Target, a phage virion morphogenesis protein from bacteria (possibly a single domain): MEISLKINDQDTQNLLNRLRANAADLTPTMQAIGAFYERRVRENFKAQSAPDGTPWAPLSEVTLHLGLARNKGWKKNGYLSAKGKRYLSGKRILWEHGDLEGSVHSQASRTSVSIGTGGHIPYAAIHQLGGKAGRGRKVTIPARPYLALNRGTEMDLAERDRTMVIELIRERLLDL

Starting minibinder: DLAAVENAISQLKFAREIVQIIYDILQEKIDSGKGTEQTKALHEEAAEIISNLDARIAALEKFKKENQ

A model of the two together, with the target as the first chain:
């Protein structure tokens, strides 16, 4: 999954170039935006929440019961075993954990920055957007936004993240 | 298609925010008596770019609304 911030308008680029008498390249600002946004994505994973602070959907009861059954999570009397308690604690923390979060990266240019997860992670999109998965598409996966807020099939920055991106740009432009 | 139109609107809005920042900085220089002839020229250029971006955004939003 990837988002990009691009200055694509030629008149805007021409204006910026005219302001840049001895001015620094915007690449450092785009790099700072990338680094900021990478931290925000990692924070969303740690908090198990969308970029606006909305908590992610919990694991389904079916998912939890199947996992408990496979991991000796039940005593014969129907109460949770010690293994069951550990499974529930670990499962809620860790359904996709290191690979997705660890793949978060950014790439900056003079006019753009892209932030995303590694292209080798096939489940990145379905967790961001939600959808149906598995054989015959029988499994419904709820959206657990980590990169941006969902707007249909598209994504938007949360207001707090957009505010910081604009502030980073403003700080650079004030030095001109 | 509608996805391409929405992407174009988003990019134009991002550019507009950047030019608005430049416009405001230049306006403050003019208001404080620190503006040069170049400051005033760049300020006018920024205003023209904003006007153009607003017109382009409005046209694309109208097209999107009419094709939903």
């Amino acid at each position: 999954m990837e988002i990009s911030l691009k200055i694509n308008d030629q008149d805007t680029q021409n204006l910026l170039n005219r302001l840049r008498a001895n001015a620094a390249d915007l690449t450092p600002t785009m790099q700072a935006i990338g680094a900021f946004y990478e931290r925000r994505v990692r924070e969303n994973f740690k908090a198990q929440s969308a970029p606006d602070g909305t908590p992610w959907a919990p694991l389904s009861e079916v998912t939890l019961h199947l996992g408990l059954a496979r991991n000796k999570g039940w005593k014969k009397n129907g109460y949770l075993s010690a293994k069951g308690k550990r499974y529930l604690s670990g499962k809620r923390i860790l359904w996709e954990h290191g690979d997705l979060e660890g793949s978060v990266h950014s790439q900056a240019s003079r006019t753009s920055v892209s932030i995303g997860t590694g292209g080798h992670i096939p489940y990145a999109a379905i967790h961001q957007l939600g959808g149906k998965a598995g054989r015959g598409r029988k499994v419904t996966i709820p959206a657990r936004p980590y990169l941006a807020l969902n707007r249909g099939t598209e994504m938007d920055l949360a207001e707090r993240d957009r505010t910081m991106v604009i502030e980073l740009i403003r700080e650079r432009l004030l030095d001109l | 298609d509608l996805a391409a139109v929405e992407n174009a609107i988003s990019q134009l809005k991002f550019a507009r925010e950047i030019v608005q920042i430049i416009y405001d900085i230049l306006q403050e220089k003019i208001d404080s008596g620190k503006g040069t002839e170049q400051t005033k020229a760049l300020h006018e250029e920024a205003a023209e770019i904003i006007s153009n971006l607003d017109a382009r955004i409005a046209a694309l939003e109208k097209f999107k609304k009419e094709n939903q």

All structures and effects on binding here are a prediction model's best guesses, and none has been measured.

## Mutant 1: F14A/I22E/I49T

The F14A/I22E/I49T variant is predicted to lose much of its affinity, and it cannot be placed reliably on the target. In the starting binder, Phe14 lies against target Leu5, Lys6, Ile7 and Ile169, and Ile22 against target Leu15, Leu16 and Leu19. Both sit in the first helix, while Ile49 reaches target Asp11 and Leu15 from the second. Removing a ring, putting a charge among leucines and adding a hydroxyl could each weaken this largely hydrophobic interface. The starting design stays.

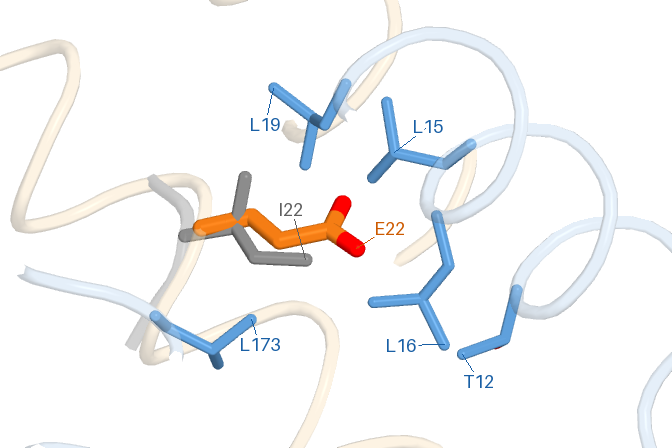
I22E laid onto the earlier pose near target Leu15, Leu16 and Leu19, with the old side chain gray, the new one orange and target residues blue. The close-ups each come from a single predicted structure, whose polar contacts are dashed; the text goes by what most predictions agree on, which may be fewer bonds.

## Mutant 2: V19Y/I22W/I25L

Under V19Y/I22W/I25L, predicted affinity goes down sharply, with no dependable binding mode. Binder Val19 normally rests on target Thr12, Ile22 on the leucine cluster, and Ile25 on target Leu173 and Leu174. The new aromatic rings may be too bulky for these sites, though the three mutations cannot be judged separately. None is kept.

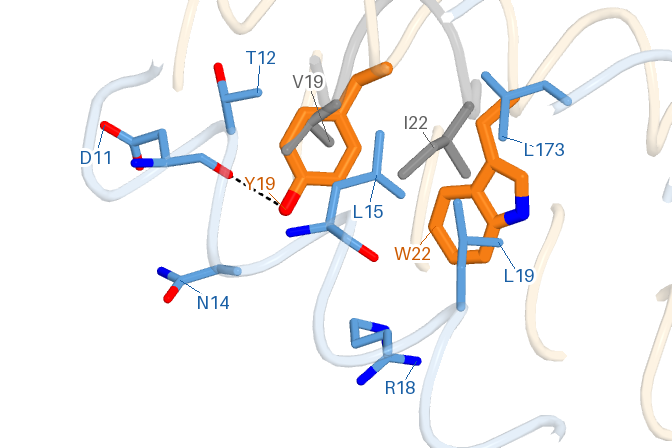
I22W and V19Y with target residues including Thr12, Leu15, Leu19 and Leu173.

## Mutant 3: F14A/I22V/R56L

F14A/I22V/R56L yields a binder expected to grip the target far less firmly than the starting design. Its position is uncertain, but the chemistry suggests a cause. Binder positions 14 and 22 both lose hydrophobic bulk, and leucine cannot make the salt bridge that binder Arg56 forms with target Asp9. The starting design remains the best so far.

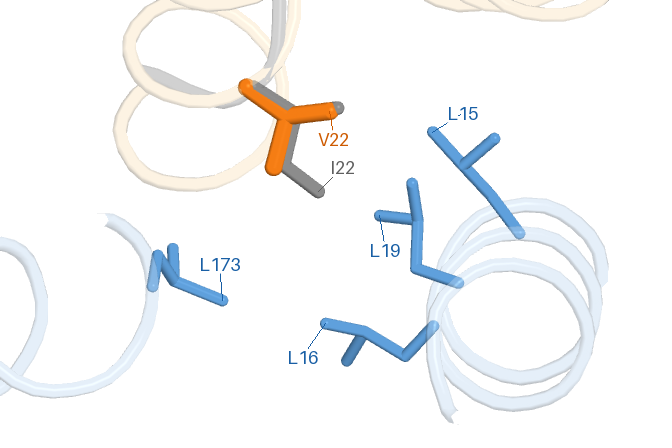
I22V laid onto the earlier pose, with target Leu15, Leu16, Leu19 and Leu173.

## Mutant 4: A15Y/L42N/I49V

What A15Y/L42N/I49V produces is tighter predicted binding. Binder Ala15 touched target Thr12, whereas Tyr15 reaches a target loop, hydrogen bonding to Asn8 and lying against Asp9. In the binder's second helix, Asn42 only grazes the target where Leu42 rested on Leu15, and Val49 keeps target Asp11 but loses Leu15.

Other contacts shift too. Binder Gln11 moves its hydrogen bond from target Asn8 to the backbone of Lys6, binder Phe14 trades target Leu5 and Lys6 for Ile166, and binder Leu26 meets target Leu19. The larger residue at position 15 is a plausible source of the gain, but it is not isolated here. All three mutations are carried forward.

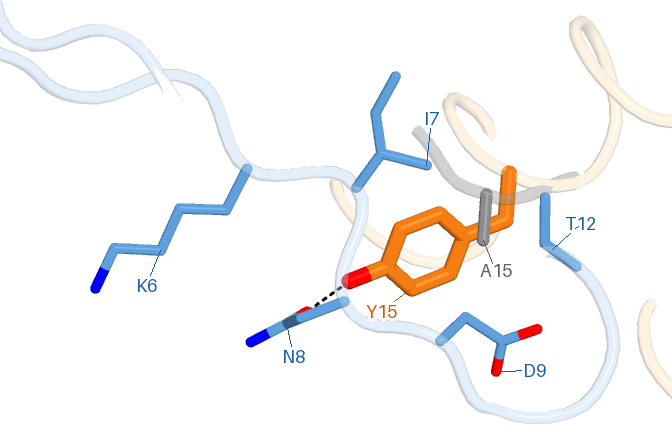
A15Y with target Lys6, Ile7, Asn8, Asp9 and Thr12.

## Mutant 5: F14Y/I18F/I21E

Modelling of F14Y/I18F/I21E places it far below the best design so far, without a credible docked arrangement. Binder Phe14 and Ile18 share target Ile7 and Ile169, so an added hydroxyl and a second ring may crowd that patch. Glu21 could in principle pair with target Arg170, but it replaces an isoleucine that also covers target Leu173. The mutations are dropped.

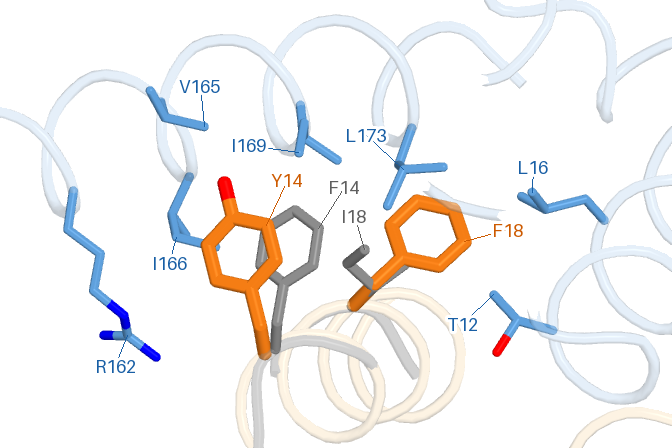
I18F and F14Y laid onto the earlier pose, with target residues including Leu16, Ile166, Ile169 and Leu173.

## Mutant 6: A3K/F14E/N42W

The A3K/F14E/N42W variant suffers a large predicted loss of affinity and finds no well-defined position. Binder Ala3 is only just in reach of target Arg151 and Glu154, and Asn42 skims target Leu15, Arg18 and Leu19. F14E is the likeliest cause, since it sets a carboxylate against target Ile7, Ile166 and Ile169, but the lysine and bulky tryptophan may contribute. Mutant 4 stays the best so far.

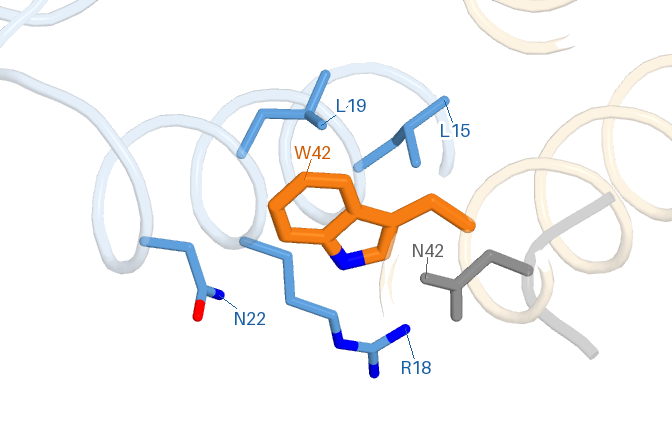
N42W with target Leu15, Arg18, Leu19 and Asn22.

## Mutant 7: E45I

Under E45I, computed affinity for the target goes up. Glu45, in the binder's second helix, lay against target Leu15 and Arg18 and formed a salt bridge with the arginine. Ile45 keeps both neighbours without the charge pair, and binder Asn42 now hydrogen bonds to Arg18. Isoleucine probably suits the leucine and the arginine's aliphatic stem better, while an exposed salt bridge is often worth little. E45I joins the best design so far.

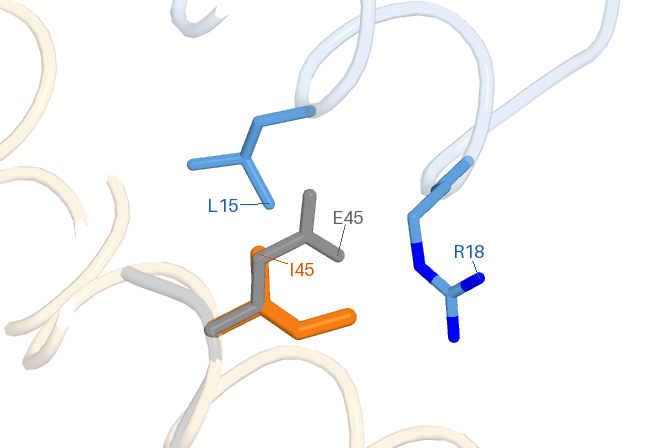
E45I with target Leu15 and Arg18.

## Mutant 8: Y15L

Y15L yields a binder predicted to grip the target about as firmly as the best design so far. In that design, binder Tyr15 lies along target Ile7 and Asp9 and hydrogen bonds to Asn8. Leucine keeps the Ile7 and Asp9 contacts but loses the hydrogen bond, which suggests that nonpolar coverage of this loop matters more than the bond does. Tyr15 is retained.

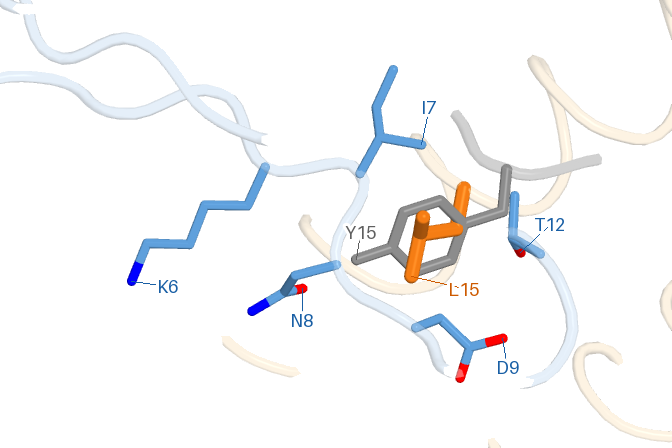
Y15L with target Ile7, Asn8, Asp9 and their neighbours.

## Mutant 9: N7E

What N7E produces is much weaker predicted binding, with no trustworthy model of the complex. Asn7, early in the binder's first helix, hydrogen bonds to target Arg151 and Glu154, both in strands. An amide can accept a hydrogen bond from the arginine and donate one to the glutamate. Glu7 is longer, cannot donate and probably repels Glu154. Asn7 stays.

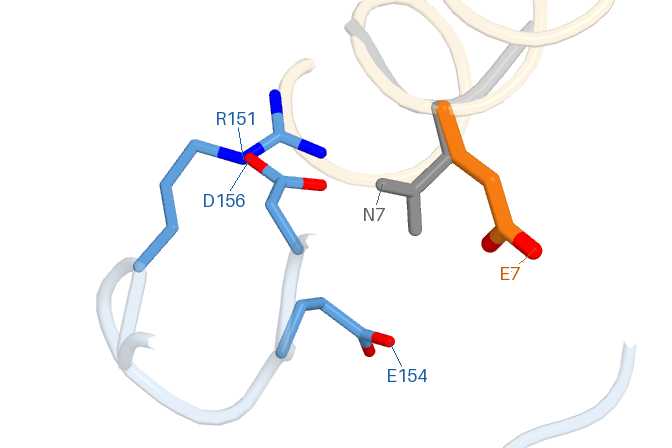
N7E laid onto the earlier pose, with target Arg151, Glu154 and Asp156.

## Mutant 10: V19Y

V19Y is predicted to fall well below the best design so far, and its placement on the target is unresolved. Binder Val19 sits against Thr12 on a target helix, where there seems to be too little room for a ring. The mutation could thus account for the result of mutant 2, although it does not clear the other changes made there. Val19 is kept.

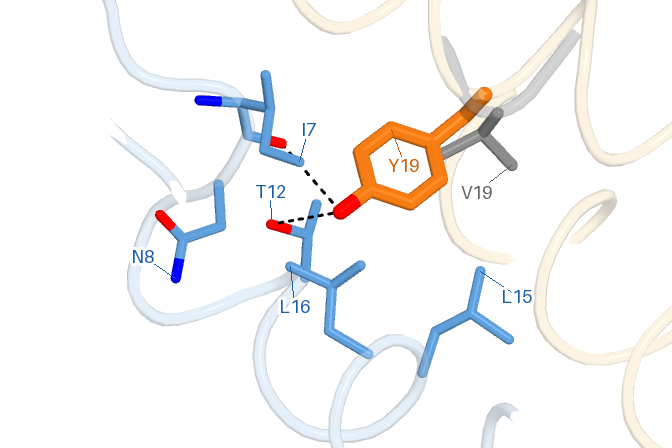
V19Y with target Thr12, Leu15, Leu16 and nearby loop residues.

## Mutant 11: L26F

The L26F variant is expected to lose a great deal of affinity. Binder Phe26 contacts target Leu19 just as Leu26 did, but the interface rearranges around it. Binder Gln11 loses its hydrogen bond to the target Lys6 backbone, binder Ile22 leaves target Leu173, and binder Asn42 leaves target Leu19. New hydrogen bonds, from binder Ser10 to target Asp156 and binder Tyr15 to the target Lys6 backbone, apparently do not compensate. The ring may nudge the binder out of its seat, and Leu26 stays.

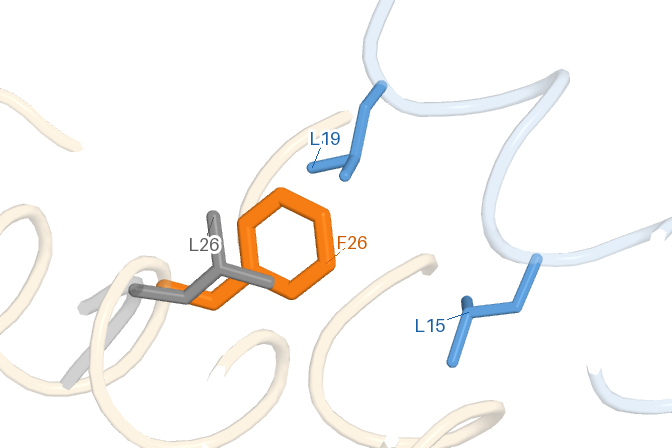
L26F with target Leu15 and Leu19.

## Mutant 12: I21F

Under I21F, predicted affinity goes down steeply. Binder Phe21 keeps the isoleucine's contacts with target Arg170 and Leu173 and adds Leu174. Elsewhere, however, binder Phe14 swaps target Ile7 for Val165, binder Ile22 loses target Leu16, and binder Ile25 loses target Leu173. The larger side chain seems to gain local contact at the expense of the fit along the helix. Ile21 is retained.

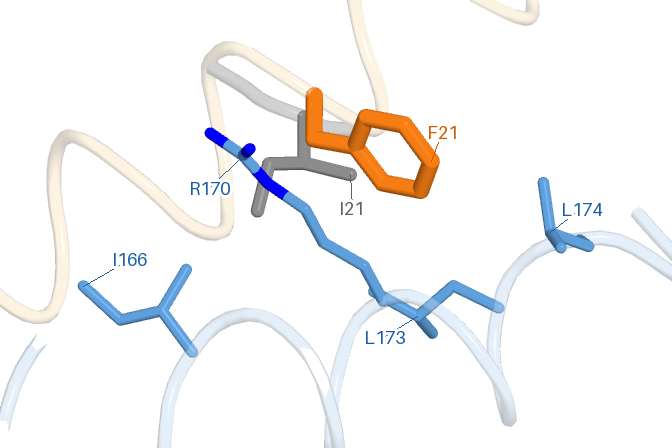
I21F with target Ile166, Arg170, Leu173 and Leu174.

## Mutant 13: Y15D

Y15D yields a binder predicted to hold the target far more loosely than the best design so far, in no settled orientation. Aspartate at binder position 15 offers little nonpolar surface to target Ile7 and brings a negative charge close to target Asp9. Since leucine is tolerated here, these seem likelier causes than loss of the tyrosine's hydrogen bond. Tyr15 stays.

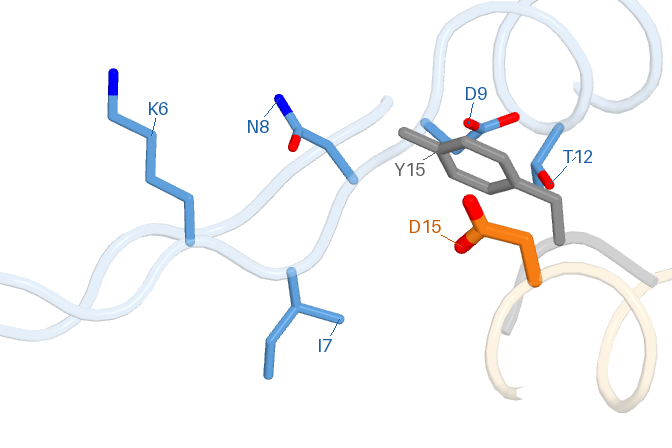
Y15D with target Lys6, Ile7, Asn8, Asp9 and Thr12.

## Mutant 14: Q38F

What Q38F produces is far weaker modelled binding. Gln38, in the binder's second helix, only brushes target Arg18, while Phe38 settles against target Leu19. Binder Phe14 loses target Ile7, binder Ile22 moves from target Leu173 to Leu176, and binder Ser10 hydrogen bonds to target Asp156. That hydrogen bond also appears with L26F and I21F, hinting at a similar shift of the binder, but the contacts do not fully explain so large a drop. Gln38 is kept.

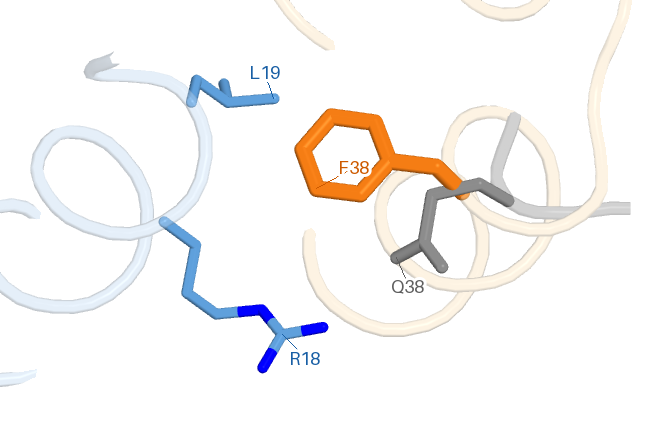
Q38F with target Arg18 and Leu19.

## Mutant 15: A3P/I45V/V49I

Prediction places A3P/I45V/V49I roughly level with the best design so far. Binder Pro3, like alanine, has only marginal contact with target Glu154. Binder Val45 still meets target Leu15 and Arg18, and binder Ile49 adds target Leu15 to its contact with Asp11. These positions may simply tolerate such changes, or the larger residue at 49 may offset the smaller one at 45. The mutations are not carried forward.

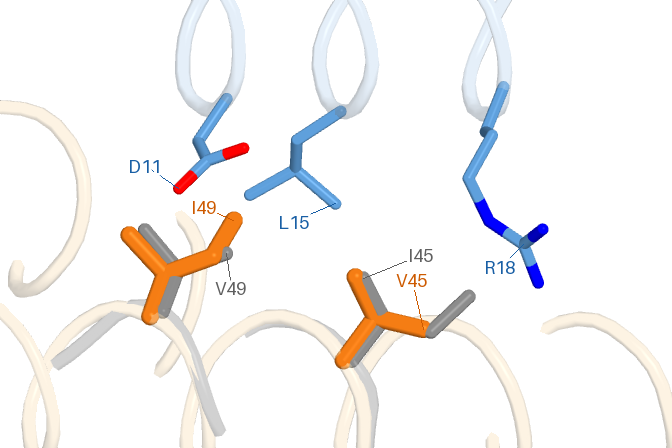
I45V and V49I with target Asp11, Leu15 and Arg18.

## Best design overall

Mutant 7, which differs from the start by A15Y/L42N/E45I/I49V, is the best design. It has a confidently modelled interface and is predicted to bind far better than the starting minibinder.

Final sequence: DLAAVENAISQLKFYREIVQIIYDILQEKIDSGKGTEQTKANHEIAAEVISNLDARIAALEKFKKENQ

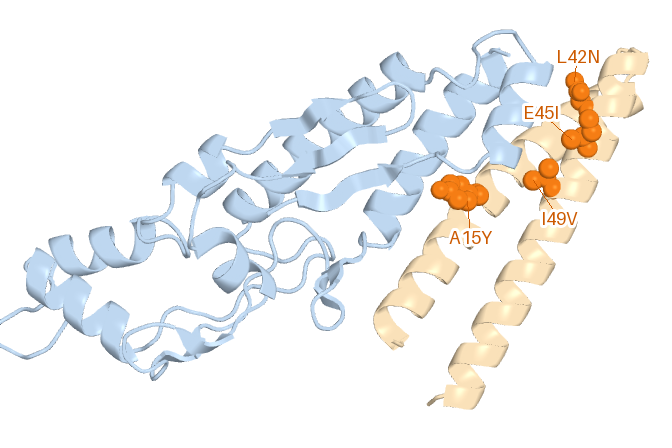
The whole final complex, with the target pale blue, the binder pale orange and the side chains that differ from the start as orange spheres.

## What this target wants

The predictions favor a closely fitted hydrophobic face on the binder's first helix. Phe14 and Ile18 cover target Ile7 and Ile169, Ile21 and Ile25 meet target Leu173, and Ile22 and Leu26 engage the leucines around target Leu19. Every mutant altering position 14 or 22 fares much worse, though always alongside other mutations. Position 15 suits a large uncharged residue, tyrosine or leucine, and position 19 a compact one such as valine.

On the second helix, the models prefer a branched aliphatic residue to glutamate at position 45, and appear to accept valine or isoleucine at 49. Polar contacts border this core: binder Asn7 with target Arg151 and Glu154, Asn42 with target Arg18, and salt bridges from binder Glu6, Glu17 and Arg56 to target Arg151, Arg162 and Asp9, respectively. Of these, only Asn7 is tested alone.

The predictions argue against acidic residues at binder positions 7 and 15, which face target carboxylates, and against aromatic rings at 19, 21, 26 and 38, even where a ring gains a contact of its own.